Q: This site mixes small hydrophobic side chains with hydroxyls, exposed backbone and charges of both signs. How does a binder satisfy them together? The target is an RNA recognition motif domain-containing protein from Ditylenchus destructor, and the binder is a nanobody.

Target: MASIVVDNLSGTVTEDDLREEFSTYGKVTNIRLNNGSATIDFDTFKASQVAIGCMNNQELKGRLVHCHLQSTCNPSHAIH

Starting binder: EVQLVESGGGLVQAGGSLRLSCVASGIITDNNAMAWYRQPPGNERDWVATIYKDITVYADSVKGRFTVSRDNAKNTLYLQMNSLEPEDTATYYCWDDPRRIWGQGTLVTVSS

Predicted starting complex, target first:
């Protein structure tokens, strides 16, 4: 399982828009949309790699979005 | 300008196999993410499989039966479909990202 962060979302983007678009890249297990940014969870790391490769610097509803991996480690539990 | 042309569709009996091709008129590389979608009659277009570099991902309904691949020297994306079921009946479309273009589709009919 891996999560990505999608930034620079248009204010018109809905969770359904994100689910439709990002389901192209793999199985989406969850979406959290907030303040022009979203976190999208995929069932595999492979799907997250495809999603970033395909959607980073691409248009969604007329705006270029930015995609990157969210850490799969919980920072509060990580030992440096 | 780049165009995508799907071929290889046809009528096949359940349990059979079929190989689809998608030929691009322009250069494709490992930096292109390419995908197959399908649209069953009277239904929405559904994602089937995607290949990006050497990463392949599949919809749950086709895992273990379908294999996506590509030959960049031939500018061609392939979908090998095995153990076909009537539920696989659809028009199959090729997708090229980042160009974000569709082909015209090739019809696959799986009879029981």
């Amino acid at each position: 399982m891996a999560s990505i962060v999608v930034d620079n979302l248009s204010g018109t983007v809905t969770e359904d828009d994100l689910r439709e678009e990002f389901s192209t890249y793999g199985k989406v297990t969850n979406i959290r949309l907030n303040n022009g940014s979203a976190t999208i969870d995929f069932d595999t790391f492979k799907a997250s790699q495809v999603a970033i490769g395909c959607m980073n610097n691409q248009e969604l509803k007329g705006r270029l979005v930015h995609c990157h991996l969210q850490s799969t480690c919980n920072p509060s539990h990580a030992i440096h | 300008e780049v165009q995508l042309v799907e071929s290889g569709g046809g009528l096949v009996q359940a349990g059979g196999s079929l190989r689809l091709s998608c030929v691009a008129s322009g250069i494709i590389t490992d930096n292109n993410a390419m995908a197959w979608y399908r649209q069953p009659p009277g239904n929405e277009r559904d994602w089937v499989a995607t290949i990006y570099k050497d990463i392949t991902v599949y919809a749950d309904s086709v895992k273990g039966r379908f294999t996506v691949s590509r030959d960049n020297a031939k500018n061609t994306l392939y979908l090998q479909m095995n153990s076909l079921e009537p539920e696989d009946t659809a028009t199959y479309y090729c997708w090229d990202d980042p160009r974000r273009i569709w082909g015209q589709g090739t019809l696959v009919t799986v009879s029981s």

A: The starting binder lays its CDR2 loop against the target helix around V50, while its framework and CDR3 make polar contacts from target E21 to K27. Numbering runs sequentially along each chain, with no antibody scheme. All structures and outcomes here are computer predictions, not measurements.

Q: Each round makes substitutions in the parent, the best binder so far. Where does I55V land relative to it?

A: Below it, as predicted. I55 in CDR2 rests against target K46, Q49 and V50, and the valine variant has no reliable pose. Valine is one carbon smaller and may cover that patch less well.

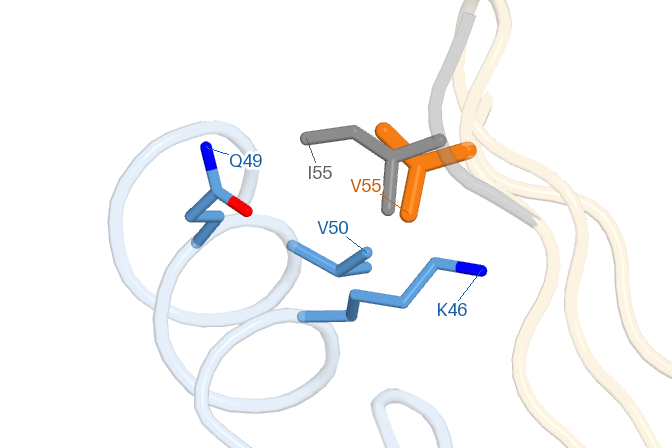
I55V beside target K46, Q49 and V50, with the old side chain gray, the new one orange and target residues blue. These views use one predicted model apiece and draw its polar contacts as dashes; the text follows the consensus of the predictions, so the two can differ.

Q: Does D97E make a better or a worse binder?

A: A better one, by prediction, and it becomes the parent. D97 in CDR3 only grazes target Y25 and C54, whereas E97 lies against Y25 and hydrogen-bonds to it. That gain seems to outweigh sitting near the like charge of target E21.

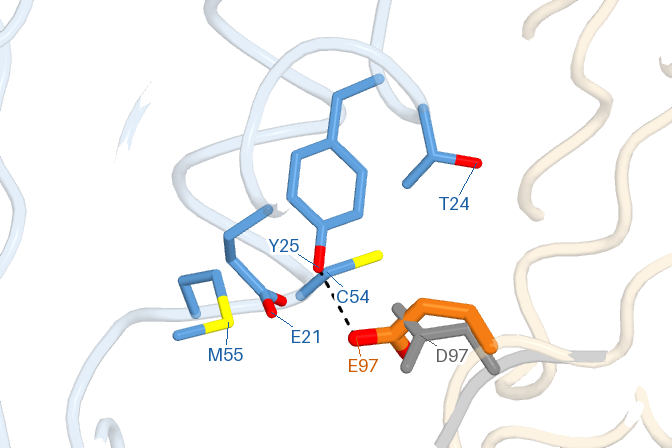
D97E near target E21, Y25 and C54, with the old binder laid onto the new pose.

Q: What happens to affinity with Y52F, I55Y and V57I?

A: Predicted affinity falls sharply. In the parent's CDR2, Y52 covers target V50, G53 and C54 and hydrogen-bonds to the G53 backbone, while binder V57 meets target K46 and A47. The variant cannot be placed reliably. The lost hydroxyl or the extra bulk at 55 and 57 could be responsible.

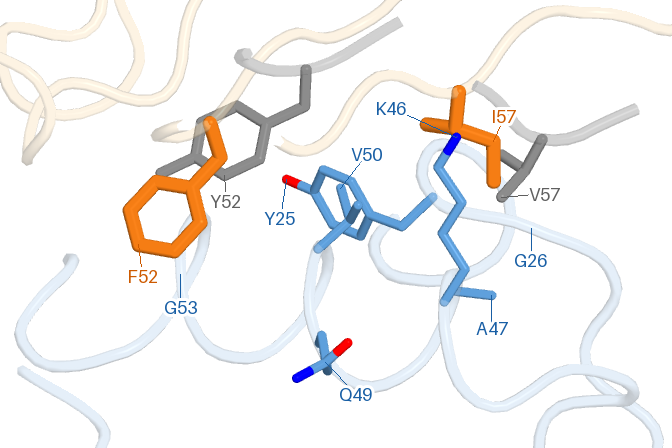
V57I and Y52F with target K46, A47, V50 and G53.

Q: Rate V57A, W95F and R100M as a change to binding.

A: Very harmful, the predictions suggest. V57 shrinks, as does W95 in CDR3, which brushes target T24. Methionine also cannot keep the salt bridge from CDR3's R100 to target E21. No clear pose emerges, and the effects cannot be separated.

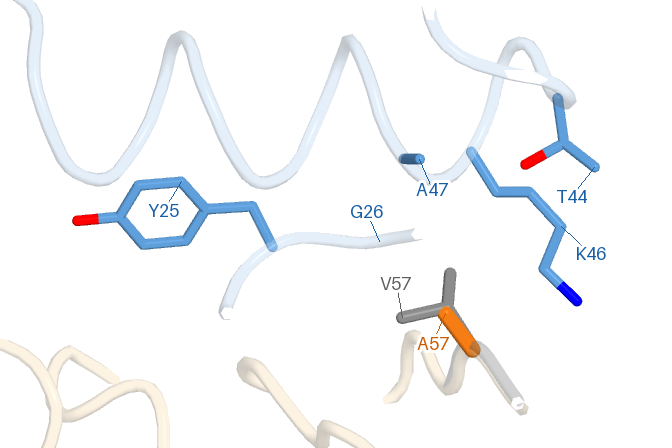
V57A overlaid on the earlier pose, near target K46 and A47.

Q: Do N31S, E97D and P98R improve affinity?

A: Yes, predicted affinity improves greatly, and this is the new parent. The restored D97 now keeps glutamate's hydrogen bond and packing with target Y25, still near target E21. Positions 31 in CDR1 and 98 in CDR3 have no lasting target contact before or after, so the contacts do not explain the gain. Replacing proline might let the loop settle differently, but no substitution is isolated.

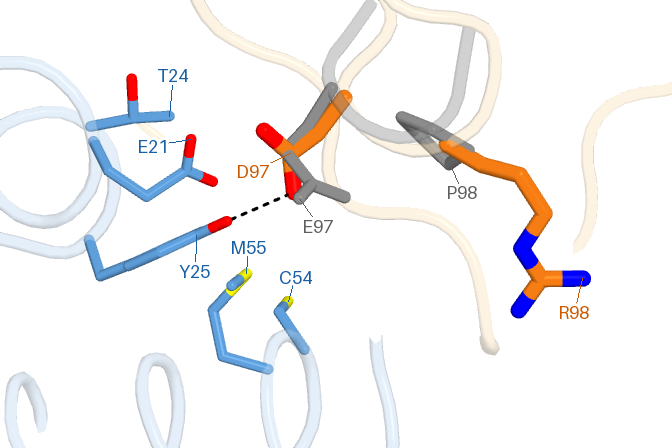
E97D and P98R with target E21, Y25 and C54.

Q: True or false: with V57L, D97S and R100S, the binder no longer binds as well as the parent.

A: True, it is predicted to bind far less well, with no dependable pose. The serines remove the salt bridge to target E21 and may weaken contact with target Y25. Leucine may also fit poorly where valine meets target K46 and A47.

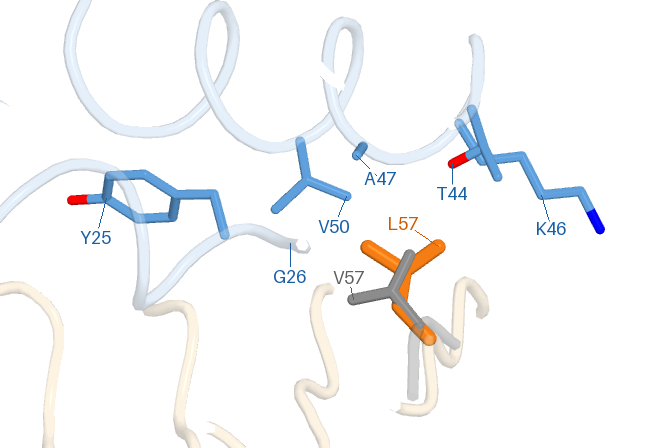
V57L beside target K46, A47 and V50.

Q: Where does the variant with I55V, T56S and R100L land?

A: Far below the parent, in the predictions. T56 in CDR2 only skims target K46, but I55V trims a packing side chain and R100L removes the charge paired with target E21. The new contacts are uncertain, as is each substitution's share.

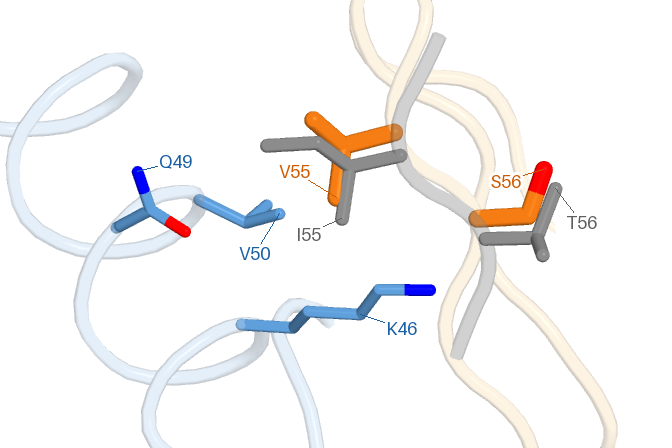
I55V and T56S beside target K46, Q49 and V50.

Q: Do T50L, I55K and D97G make a better or a worse binder?

A: A far worse one, as computed, and its placement is unclear. Leucine lacks the hydroxyl with which CDR2's T50 can bond to the target T24 backbone. Lysine brings positive charge toward target K46, and glycine removes the side chain that meets target Y25. Any of these could contribute.

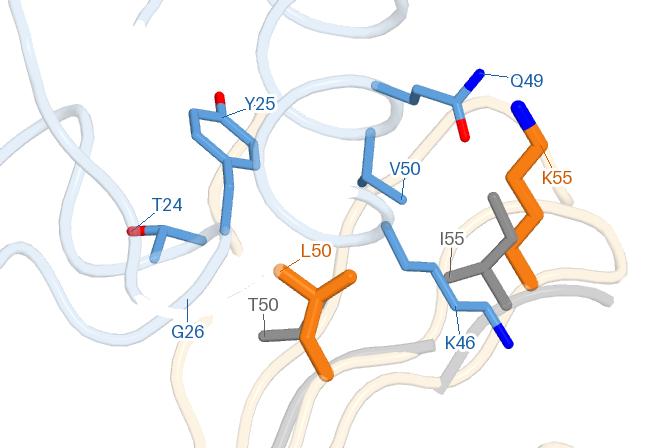
T50L and I55K with target T24, K46, Q49 and V50.

Q: What happens to affinity with I55R alone?

A: Predicted affinity falls steeply. Isoleucine's packing against target K46, Q49 and V50 gives way to no settled pose. A lysine offers a hydrocarbon stem to pack against, but its charged tip may repel arginine.

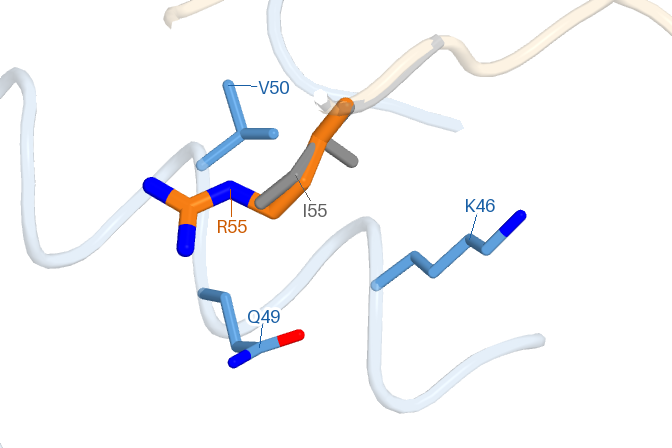
I55R overlaid on the earlier pose, near target K46, Q49 and V50.

Q: How do you rate T50Q?

A: Most likely very harmful to modelled binding. T50 hydrogen-bonds to the target T24 backbone, and the variant finds no convincing pose. Glutamine can form hydrogen bonds too, but is probably too long for a partner this close.

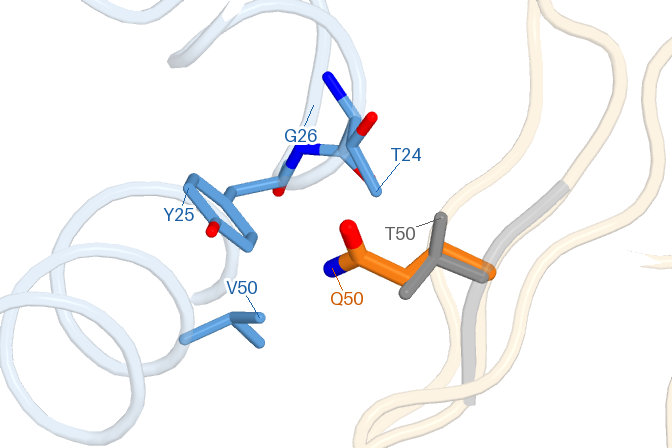
T50Q overlaid on the earlier pose, near target T24, Y25 and G26.

Q: Does D97H improve affinity?

A: No, predicted affinity drops a long way. Histidine keeps the hydrogen bond to target Y25, touches target C54 and removes the like charge near target E21. However, the packing on Y25 goes, as does the hydrogen bond from binder framework Y37 to target T24. The ring may nudge the binder out of position, so a local gain costs a contact elsewhere.

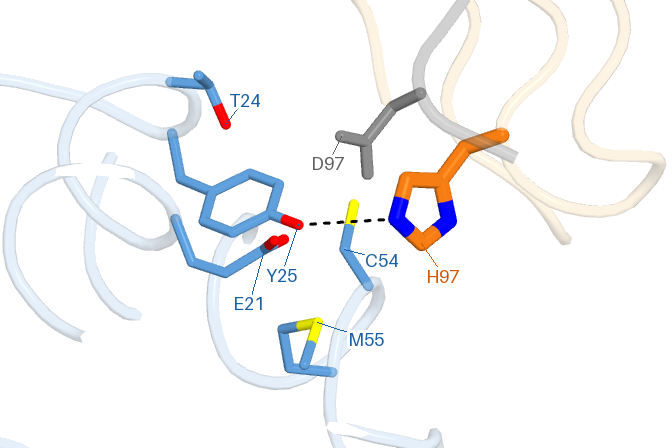
D97H with target E21, T24, Y25 and C54.

Q: True or false: with A33V, Y52D and V57S, binding no longer matches the parent's.

A: True, computed binding is much weaker, with no trustworthy pose. A33 in CDR1 has only glancing contact with target C54, while binder Y52 and V57 cover much of the target helix. Making both smaller and more polar plausibly strips away that packing, though A33V may contribute.

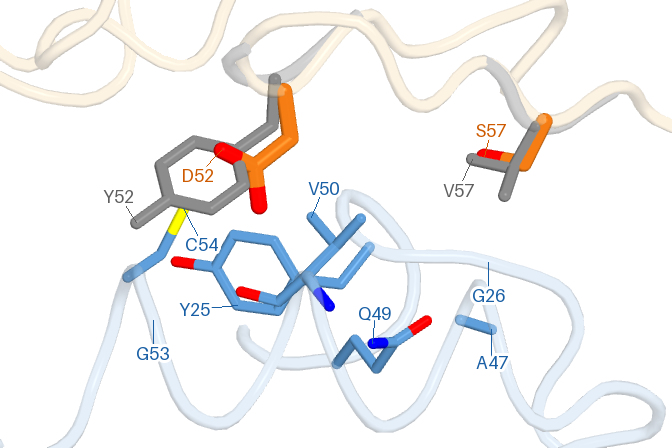
Y52D and V57S overlaid on the earlier pose, near target A47, V50, G53 and C54.

Q: Where do S31N, D54T and D97H leave the binder relative to the parent?

A: Far below it, by prediction, and without a clear pose. Neither S31 nor CDR2's D54 holds a steady target contact in the parent. D97H, facing target Y25, is costly alone and could suffice, so this says little about the other two.

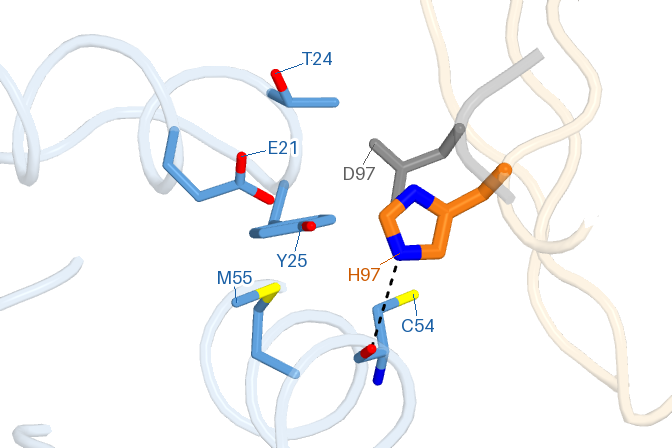
D97H beside target E21, Y25, C54 and M55.

Q: Is the binder better or worse with I55P, D97S and R100F?

A: Much worse, as modelled. The substitutions alter the packing at target K46, Q49 and V50, the partner of target Y25 and the salt bridge to target E21 all at once. Proline may also distort CDR2, but the pose is too uncertain to tell.

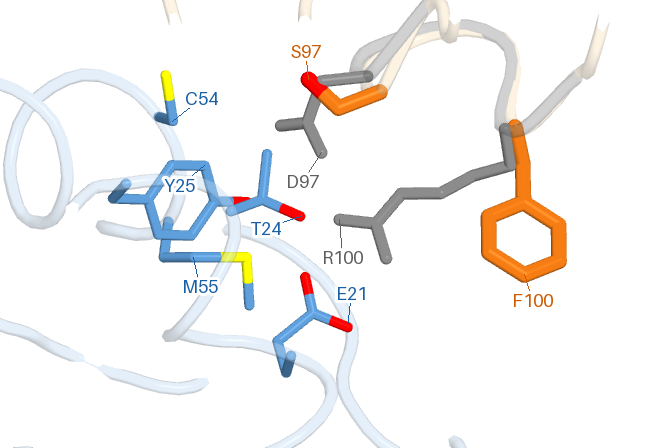
D97S and R100F overlaid on the earlier pose, near target E21 and Y25.

Q: What happens to affinity with R100E?

A: It is predicted to fall heavily. Arginine pairs with target E21, and the glutamate variant cannot be positioned with confidence. Reversing the charge probably turns attraction into repulsion, especially with binder D97 already near E21.

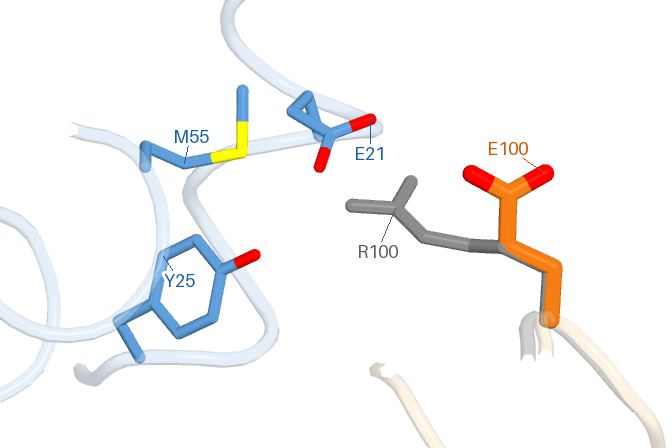
R100E overlaid on the earlier pose, near target E21, Y25 and M55.

Q: Rate Y52S as a change to binding.

A: Strongly harmful, according to the prediction. Tyrosine spans target V50, G53 and C54, while serine reaches only V50. Glycine leaves a flat stretch of helix that a broad ring seems well suited to cover.

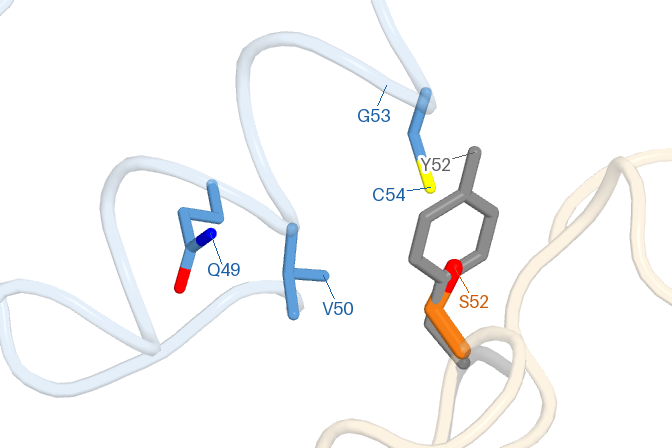
Y52S beside target V50, G53 and C54.

Q: Do Y52R, I55D and D97T improve affinity?

A: No, expected affinity drops markedly, and no firm pose remains. Charged groups replace two side chains that lie against the target helix from K46 to C54, and burying charge is generally costly. Threonine may also disturb the contact with target Y25.

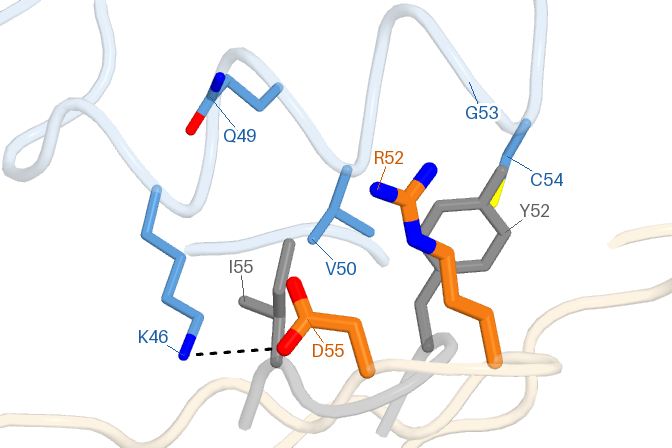
Y52R and I55D with target K46, Q49, V50, G53 and C54.

Q: True or false: with Y52T, the binder no longer binds as well as the parent.

A: True, predicted binding is far weaker. The ring over target V50, G53 and C54 is gone, and the new contacts are unresolved. As with serine, a hydroxyl on a short side chain seems no replacement for aromatic surface.

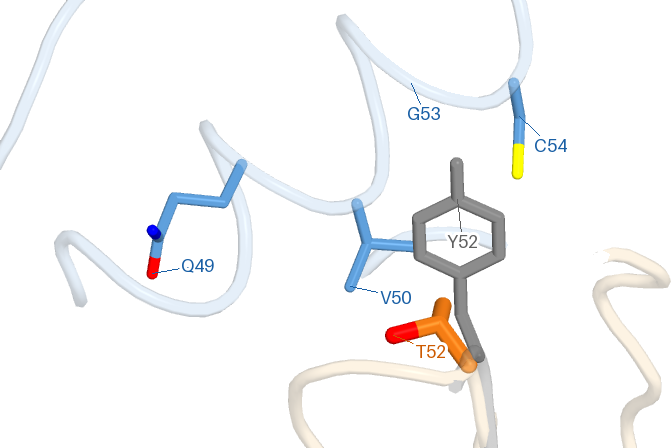
Y52T overlaid on the earlier pose, near target V50, G53 and C54.

Q: Where does V57S land?

A: Far below the parent, as computed. Serine gives up valine's packing against target K46 and A47 and instead hydrogen-bonds to the target Y25 backbone. The new bond apparently does not repay the lost hydrophobic contact.

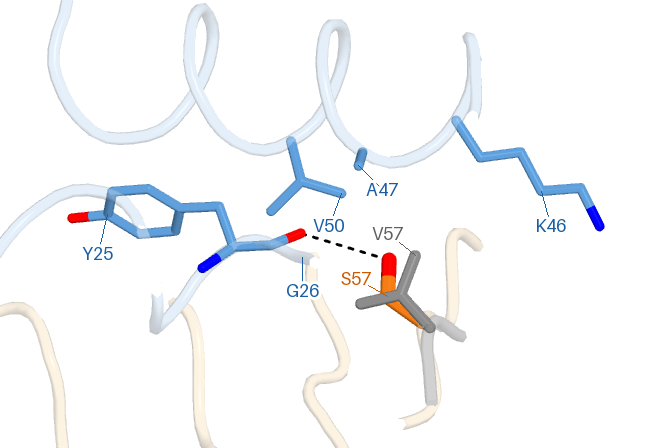
V57S with target Y25, K46 and A47.

Q: Which design is best overall?

A: The one from round five, predicted to bind far better than the start, with a confidently modelled interface. Because position 97 returns to aspartate, it differs from the start only by N31S and P98R.

Final binder: EVQLVESGGGLVQAGGSLRLSCVASGIITDSNAMAWYRQPPGNERDWVATIYKDITVYADSVKGRFTVSRDNAKNTLYLQMNSLEPEDTATYYCWDDRRRIWGQGTLVTVSS

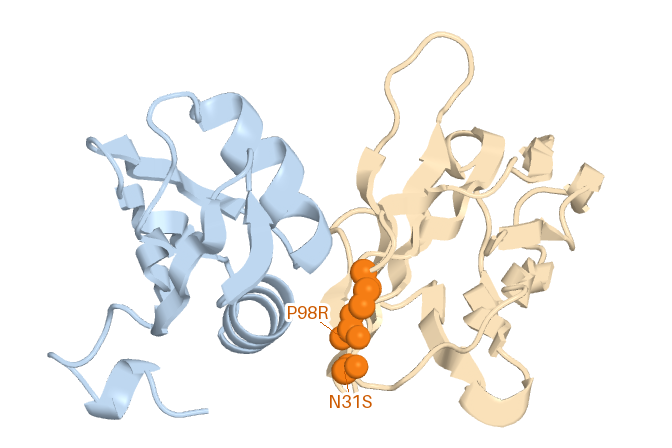
The final complex, with the target pale blue, the binder pale orange and the side chains that differ from the start as orange spheres.

Q: What does this target want from a binder?

A: The predictions favor uncharged CDR2 packing along the target helix from K46 to C54: a tyrosine ring at binder position 52, isoleucine at 55 and valine at 57. Beside that, they favor short T50 bonding to the target T24 backbone, an acid at 97 against target Y25, and R100 paired with target E21.

In the final model, framework Y37 and W47 also hydrogen-bond to target T24, and binder D60 and K63 form salt bridges with target K27 and D43 respectively, though no round tests them. Binder S31 and R98 are favored as a pair, for reasons the contacts do not reveal.

The predictions argue against small side chains at 52, valine or arginine at 55, serine at 57, glutamine at 50, histidine at 97 and a negative charge at 100. They also caution against giving up existing packing to gain a hydrogen bond or relieve a like charge.